A phenylalanine on one of the helices of the target, a bacterial DUF721 domain-containing protein, offers a broad aromatic surface to an approaching binder. Leucines, valines and a tyrosine extend this into a hydrophobic patch with polar residues along its edge. The binder is a three-helix minibinder of 67 residues. All structures and outcomes here are model predictions, untested by experiment.

Target sequence: MAKSLGDVLQELLHQYGLAQRVKEFEAMNLWPEVVGEQVAKVSAACDVRDGCLYVEVTNSVWRNELYYMKPEIIAKINRKIGQNLIHDILLV

Starting binder: SLSPMQEFMLELVRIFLEAARRVLEAAGEDGEDAEEKTKKLVEDWGSGDTPLQKVLASAVRFAKAQQ

Folding the sequences together gives this model.
Amino acid sequence: MAKSLGDVLQELLHQYGLAQRVKEFEAMNLWPEVVGEQVAKVSAACDVRDGCLYVEVTNSVWRNELYYMKPEIIAKINRKIGQNLIHDILLV
Amino acid sequence: SLSPMQEFMLELVRIFLEAARRVLEAAGEDGEDAEEKTKKLVEDWGSGDTPLQKVLASAVRFAKAQQ
Repeated sequence: MAKSLGDVLQELLHQYGLAQRVKEFEAMNLWPEVVGEQVAKVSAACDVRDGCLYVEVTNSVWRNELYYMKPEIIAKINRKIGQNLIHDILLV
Repeated sequence: SLSPMQEFMLELVRIFLEAARRVLEAAGEDGEDAEEKTKKLVEDWGSGDTPLQKVLASAVRFAKAQQ
């Protein structure tokens, strides 16, 4: 049976043990969508480690606002990716 | 220097290219222009709307910026 590019890709990602890392990248990629254009201009998701999403923030006002929005952002990201991958956001 | 996730983006592009080469080989399209066909297949697939396709598009965009 002929395999699609998506099927072969999933097989390779599994073989290399990278499926989780791809889900982490999906979570990072959702950051601008979840927080909106204004926040995305002053912040960027830069990594995920141990269920923690690391976000660089260049604006002190938005850094403070984002701190209180963490539970809402985490829930929205996890819902969109379909699993409880992220449990904290670290503002750096 | 590159962050760990930035390094993964480059690795992801290499893995996508490998997957595309395997698909083209299985279809008997691994002669001349195989490298160009491989890159086009990866880029065309990455223009889709699934989360994985969006991840690929982001990784390809990052990889091109590093050249």

The binder's first helix runs from that phenylalanine, target Phe25, past target Leu12 to target Leu5. Its second helix also meets Leu5, and its third reaches target Glu26 and Asn29. Each trial makes mutations in the best binder so far, called the template, and is compared with it.

Trial 1 changes valine 55 to leucine and serine 58 to lysine, and the variant probably binds the target better. Both sit on the third helix. Leu55 keeps valine's contacts with target Phe25 and Glu26 and also reaches Asn29, while Lys58 takes over serine's hydrogen bond to Asn29. Nearby, binder Lys54 gains a salt bridge with target Glu33. A better fit along this helix may outweigh some packing lost by the first helix. Both mutations enter the template.

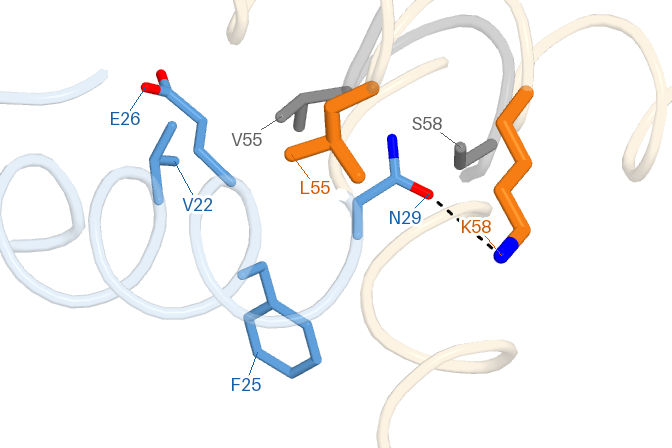
Valine 55 to leucine and serine 58 to lysine near target Phe25, Glu26 and Asn29, with old side chains in gray, new ones in orange and target residues in blue. Only one of the repeated predictions is pictured each time, with dashes for its possible hydrogen bonds; the description keeps to bonds found in a majority of the models.

Trial 2 introduces isoleucine 15 to phenylalanine and lysine 58 to serine, a large predicted setback for binding. On the first helix, Phe15 keeps isoleucine's contacts with target Leu12, Leu13 and Tyr16 and adds Leu18, but Ser58 only grazes target Asn29. The lost hydrogen bond or an awkward fit of the ring could be responsible. The template stands.

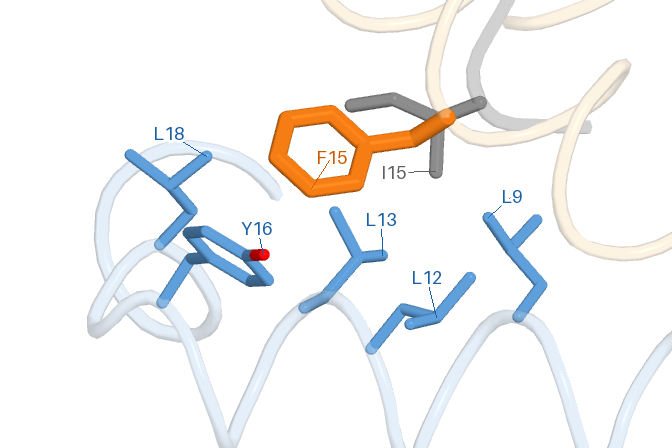
Isoleucine 15 to phenylalanine beside target Leu12, Leu13, Tyr16 and Leu18.

Trial 3 makes leucine 52 to glutamate and leucine 55 to valine, and if tested it should come out behind the template. Binder Leu52 rests against target Leu9, whereas glutamate gives up that hydrophobic contact and brushes target Glu26, a like charge. Val55 touches the same residues as leucine, but the Lys54 salt bridge disappears. Both leucines stay.

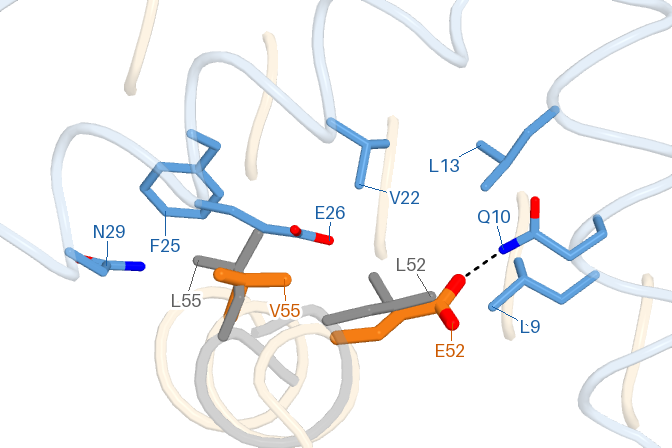
Leucine 52 to glutamate and leucine 55 to valine near target Leu9, Phe25 and Glu26.

With trial 4, isoleucine 15 to alanine and proline 51 to leucine, predicted binding weakens. Alanine keeps only target Tyr16 and lets go of Leu12 and Leu13, probably leaving hydrophobic surface uncovered. On the third helix, Leu51 retains proline's contacts with target Glu26, Leu30 and Ile81, although binder Leu55 shifts its contacts and the Lys54 salt bridge opens. Neither mutation is kept.

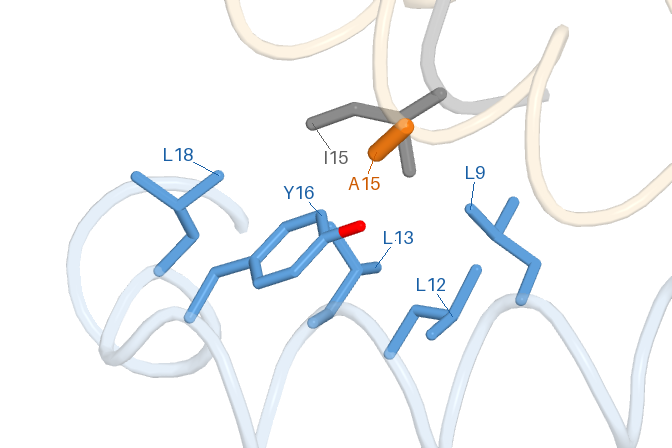
Isoleucine 15 to alanine facing target Leu12, Leu13 and Tyr16.

Trial 5 changes threonine 38 to leucine and tryptophan 45 to phenylalanine, and its modelled binding outperforms the template's. Both are on the second helix, where position 38 has no lasting target contact before or after. Phe45 still covers target Leu5 and Gly6 but loses Leu9, as does binder Phe16. These losses do not explain the gain. Perhaps the smaller ring sits more comfortably, or leucine steadies the binder's own fold. Both mutations join the template.

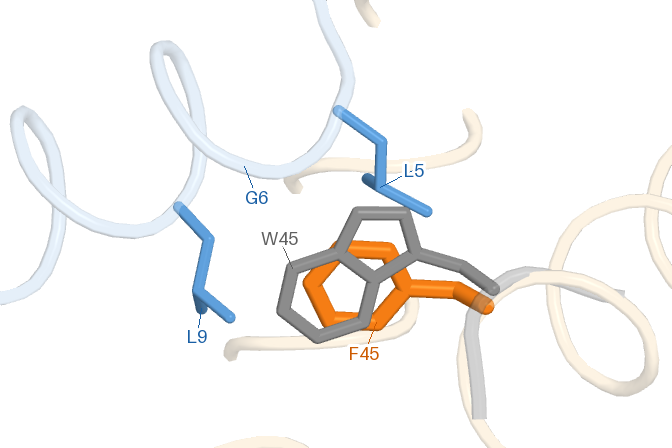
Tryptophan 45 to phenylalanine beside target Leu5, Gly6 and Leu9.

In trial 6, isoleucine 15 to threonine with valine 42 to isoleucine appears to impair predicted binding. Thr15 still meets target Leu12, Leu13 and Tyr16, but it is smaller and brings a hydroxyl into largely nonpolar surroundings. That is a plausible cost, though position 42, which stays clear of the target, could act through the fold. The template is unchanged.

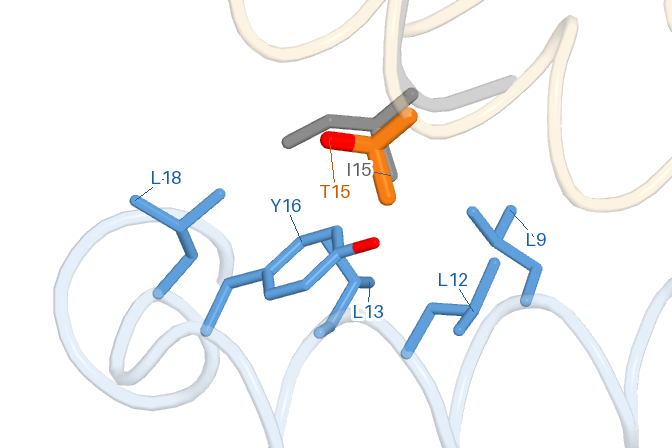
Isoleucine 15 to threonine against target Leu12, Leu13 and Tyr16.

Trial 7 combines leucine 41 to tyrosine with leucine 55 to methionine, and the variant probably binds far worse. Each keeps its partners: target Leu5 for position 41 on the second helix, and target Phe25 and Glu26 for position 55. However, binder Pro51 leaves Glu26 and Lys54 loses its salt bridge. The new shapes may unseat the third helix, even as the first gains contacts. The leucines remain.

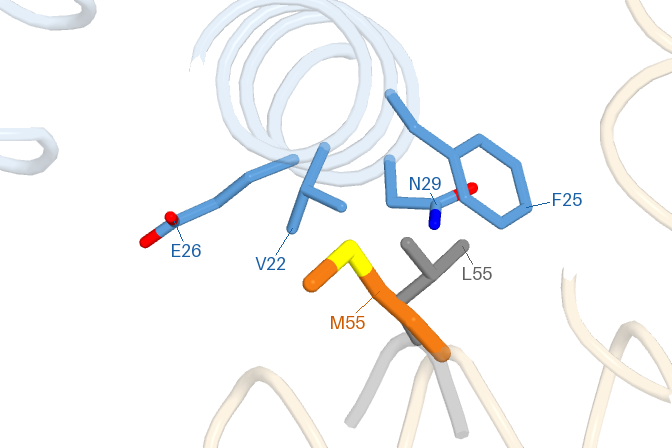
Leucine 55 to methionine near target Phe25 and Glu26.

Trial 8 introduces phenylalanine 45 to tyrosine and proline 51 to isoleucine, a major setback for predicted binding. Tyrosine preserves the contacts with target Leu5 and Gly6. Ile51 holds target Glu26 but loses Leu30 and Ile81, and the Lys54 salt bridge goes too. Proline's compact ring may suit this corner better, although the tyrosine hydroxyl could share the blame. Both mutations are dropped.

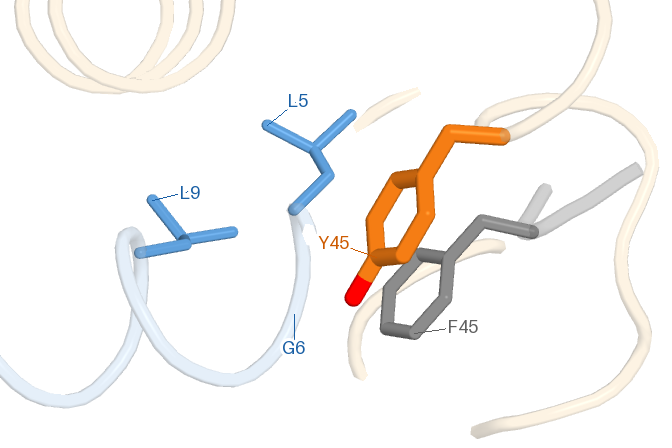
Phenylalanine 45 to tyrosine beside target Leu5 and Gly6.

Trial 9 makes alanine 19 to glycine and proline 51 to lysine, and in a test it should fall far behind the template. Ala19, on the first helix, nestles against target Val8 and Leu9. Glycine scarcely touches them and also tends to destabilize helices. Lys51 forms a salt bridge with target Glu26 and a hydrogen bond to the backbone of target Lys80, but gives up Leu30 and Ile81, and the Lys54 bridge is lost. The new polar bonds apparently cannot cover these costs, and the template stands.

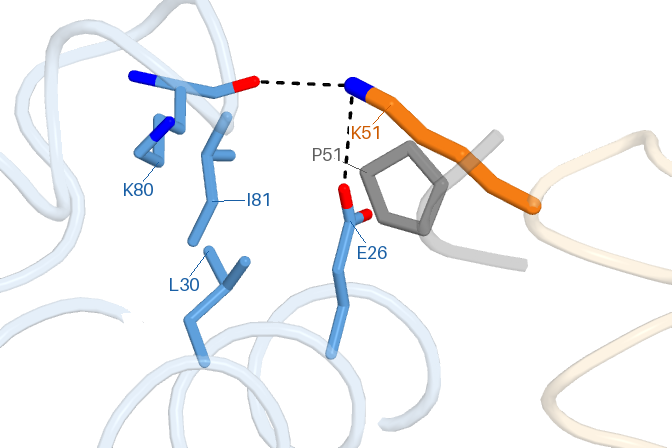
Proline 51 to lysine among target Glu26, Leu30, Lys80 and Ile81.

With trial 10, isoleucine 15 to methionine and glutamate 18 to phenylalanine, computed binding weakens sharply. Met15 adds target Leu9 and Leu18 to isoleucine's contacts, and binder Phe18 lies on target Leu12 as glutamate did. Across the interface, Pro51 slips off target Glu26 and the Lys54 bridge breaks. Changes on the first helix may be tilting the third away, so touching more residues need not mean a better fit. Neither mutation is retained.

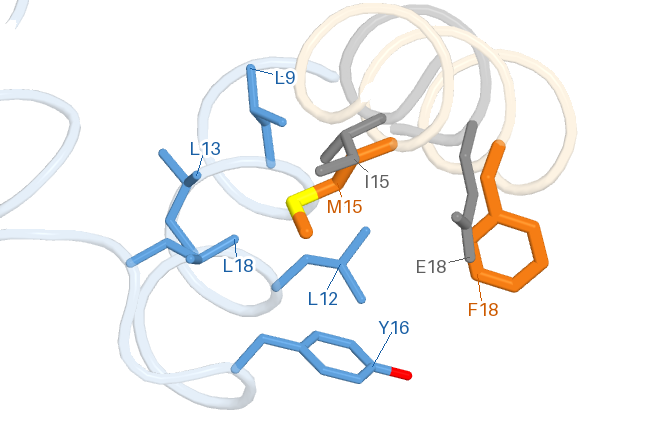
Isoleucine 15 to methionine and glutamate 18 to phenylalanine near target Leu9, Leu12, Tyr16 and Leu18.

Trial 11 changes glutamate 18 to asparagine and alanine 20 to leucine, and its predicted binding underperforms the template's. Asn18 stays on target Leu12 and adds a hydrogen bond to target Tyr16, while Leu20 firms up alanine's faint contact with target Leu5. The contacts do not account for the decline, though asparagine is a poorer helix former than glutamate. The template is kept.

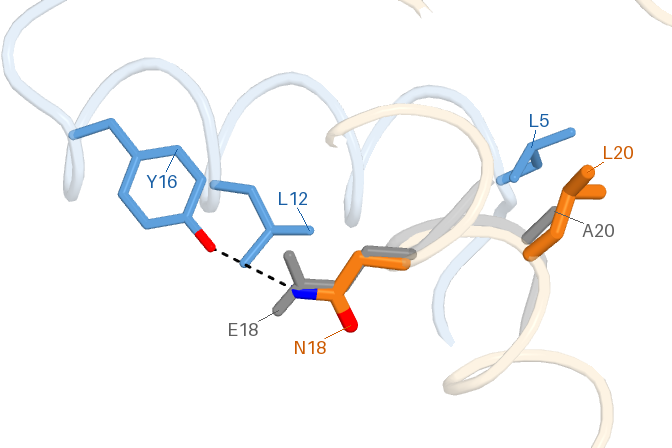
Glutamate 18 to asparagine and alanine 20 to leucine near target Leu5, Leu12 and Tyr16.

In trial 12, phenylalanine 8 to tryptophan with leucine 41 to methionine appears to impair binding in the model. On the first helix, Trp8 meets target Arg21, Val22 and Phe25 just as phenylalanine does, and Met41 still meets target Leu5. Unchanged partners leave the cause unclear, but the bulkier ring or the more flexible methionine may fit less snugly. Both are set aside.

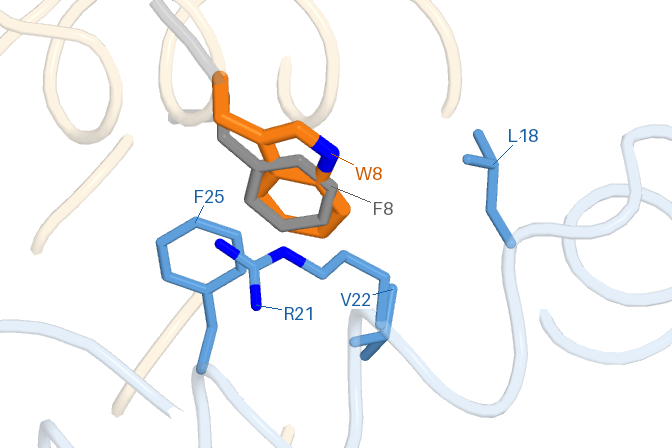
Phenylalanine 8 to tryptophan against target Arg21, Val22 and Phe25.

Trial 13 pairs phenylalanine 16 to histidine with phenylalanine 45 to leucine, and the variant probably binds much worse. In the template, both rings lie against target Leu5. The variant cannot be placed reliably on the target, so its contacts are unknown. A polar histidine in this hydrophobic cluster could upset the interface or the fold, but that is conjecture. Both phenylalanines stay.

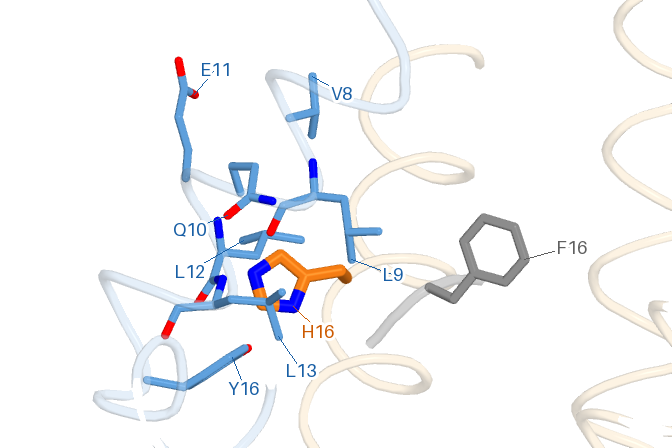
Phenylalanine 16 to histidine near target Val8, Leu9 and Leu12, with the variant laid onto the template's pose.

Trial 14 introduces phenylalanine 45 to tryptophan and leucine 55 to valine, a severe predicted setback. These restore two starting residues. Trp45 regains target Leu9, and Val55 touches target Asn29 as well as Phe25 and Glu26, so lost contacts are not the explanation. The result supports the template's Phe45 and Leu55 as a pair, without separating their contributions, and both remain.

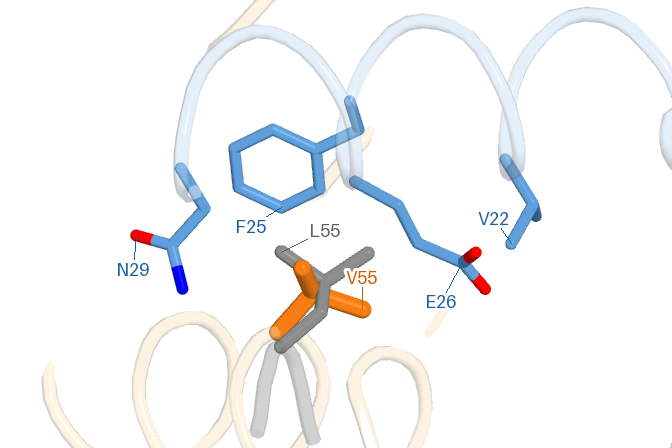
Leucine 55 to valine beside target Phe25, Glu26 and Asn29.

Trial 15 makes glutamate 11 to isoleucine and phenylalanine 45 to lysine, and if tested it should trail the template. Position 11, on the first helix, only skims target Leu18 with either side chain. Lys45 loses the ring's hold on target Leu5 and Gly6, and its charge may be unwelcome beside this nonpolar surface. Neither mutation is adopted.

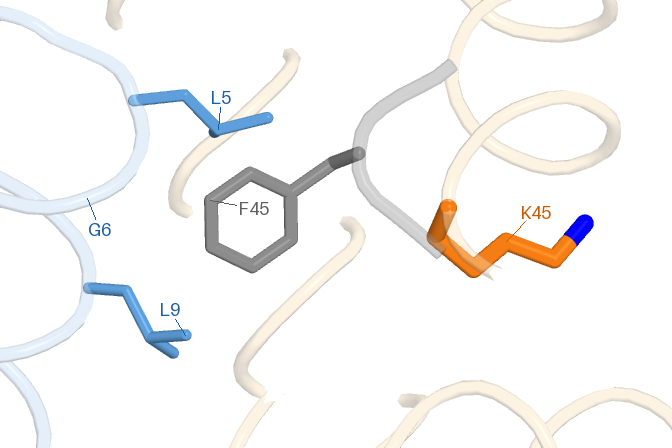
Phenylalanine 45 to lysine near target Leu5 and Gly6.

With trial 16, phenylalanine 8 to leucine and phenylalanine 45 to valine, predicted binding holds about steady. Leu8 keeps target Val22 and Phe25 while releasing Arg21. Val45 has no lasting target contact, and binder Leu52 picks up target Glu26. Unless the mutations offset each other, neither ring is essential, and lost contact alone would not explain the result with Lys45. The template stays as it is.

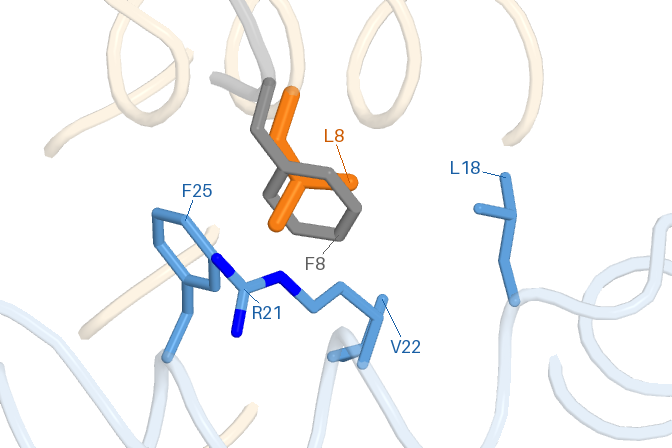
Phenylalanine 8 to leucine near target Arg21, Val22 and Phe25.

Trial 17 changes arginine 22 to lysine and glycine 31 to aspartate, and its modelled binding roughly parallels the template's. On the first helix, Lys22 keeps arginine's contact with target Val8 and adds Leu12, presumably through the nonpolar stem both side chains possess. Position 31 lies in a loop and does not engage the target either way. Neither is carried forward.

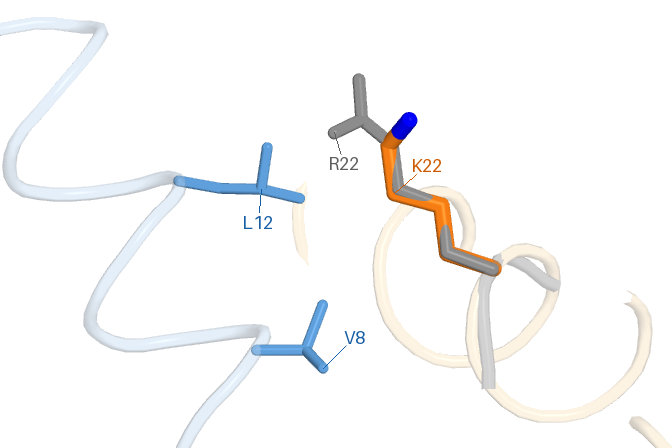
Arginine 22 to lysine beside target Val8 and Leu12.

In trial 18, lysine 54 to isoleucine with lysine 58 to glutamate appears to impair predicted binding greatly. Isoleucine cannot form the salt bridge to target Glu33, and Glu58 loses the hydrogen bond to target Asn29. Two polar anchors vanish together, and a negative charge arrives near an acidic edge, which probably outweighs the packing gained elsewhere. Both lysines stay.

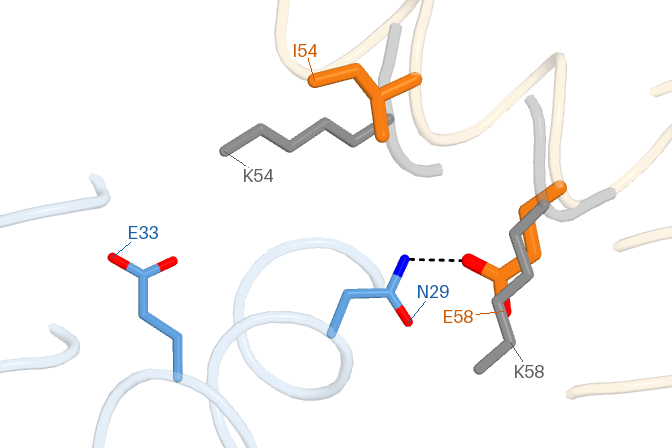
Lysine 54 to isoleucine and lysine 58 to glutamate near target Asn29 and Glu33.

The best design overall is the template from trial 5, carrying threonine 38 to leucine, tryptophan 45 to phenylalanine, valine 55 to leucine and serine 58 to lysine. It is predicted to bind far better than the starting binder, with a confidently modelled interface.

Final binder: SLSPMQEFMLELVRIFLEAARRVLEAAGEDGEDAEEKLKKLVEDFGSGDTPLQKLLAKAVRFAKAQQ

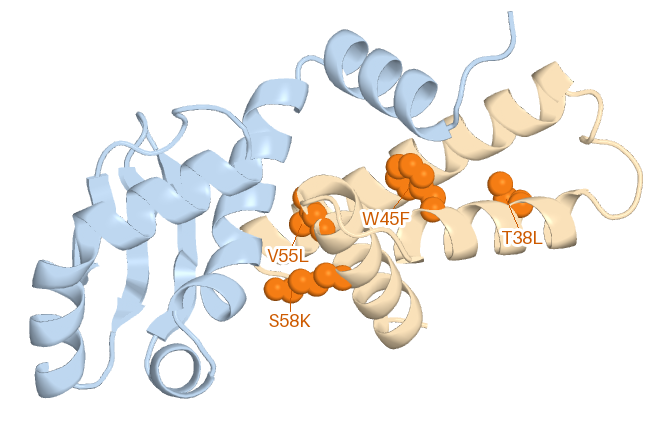
The whole final complex, with the target in pale blue, the binder in pale orange and side chains that differ from the start as orange spheres.

For this target, the predictions favor closely fitted hydrophobic side chains across the patch, although paired mutations make each individual preference an inference. Binder Ile15 suits target Leu12, Leu13 and Tyr16, and binder Leu55 suits target Phe25, which also accepts phenylalanine or leucine from position 8. Binder Ala19 and Leu52 cover target Leu9, binder Pro51 fits against target Leu30 and Ile81, and binder Phe16, Leu41 and Phe45 gather around target Leu5. Position 45 can also take valine, at least alongside Leu8, and position 22 tolerates either long basic residue.

At the polar edge, the predictions favor lysines at binder positions 54 and 58, facing target Glu33 and Asn29. Every variant seen to lose the salt bridge to Glu33 is predicted to bind worse. They argue against putting charged or polar groups in place of the hydrophobic anchors, shrinking positions 15 and 19, and adding bulk merely to reach more of the target.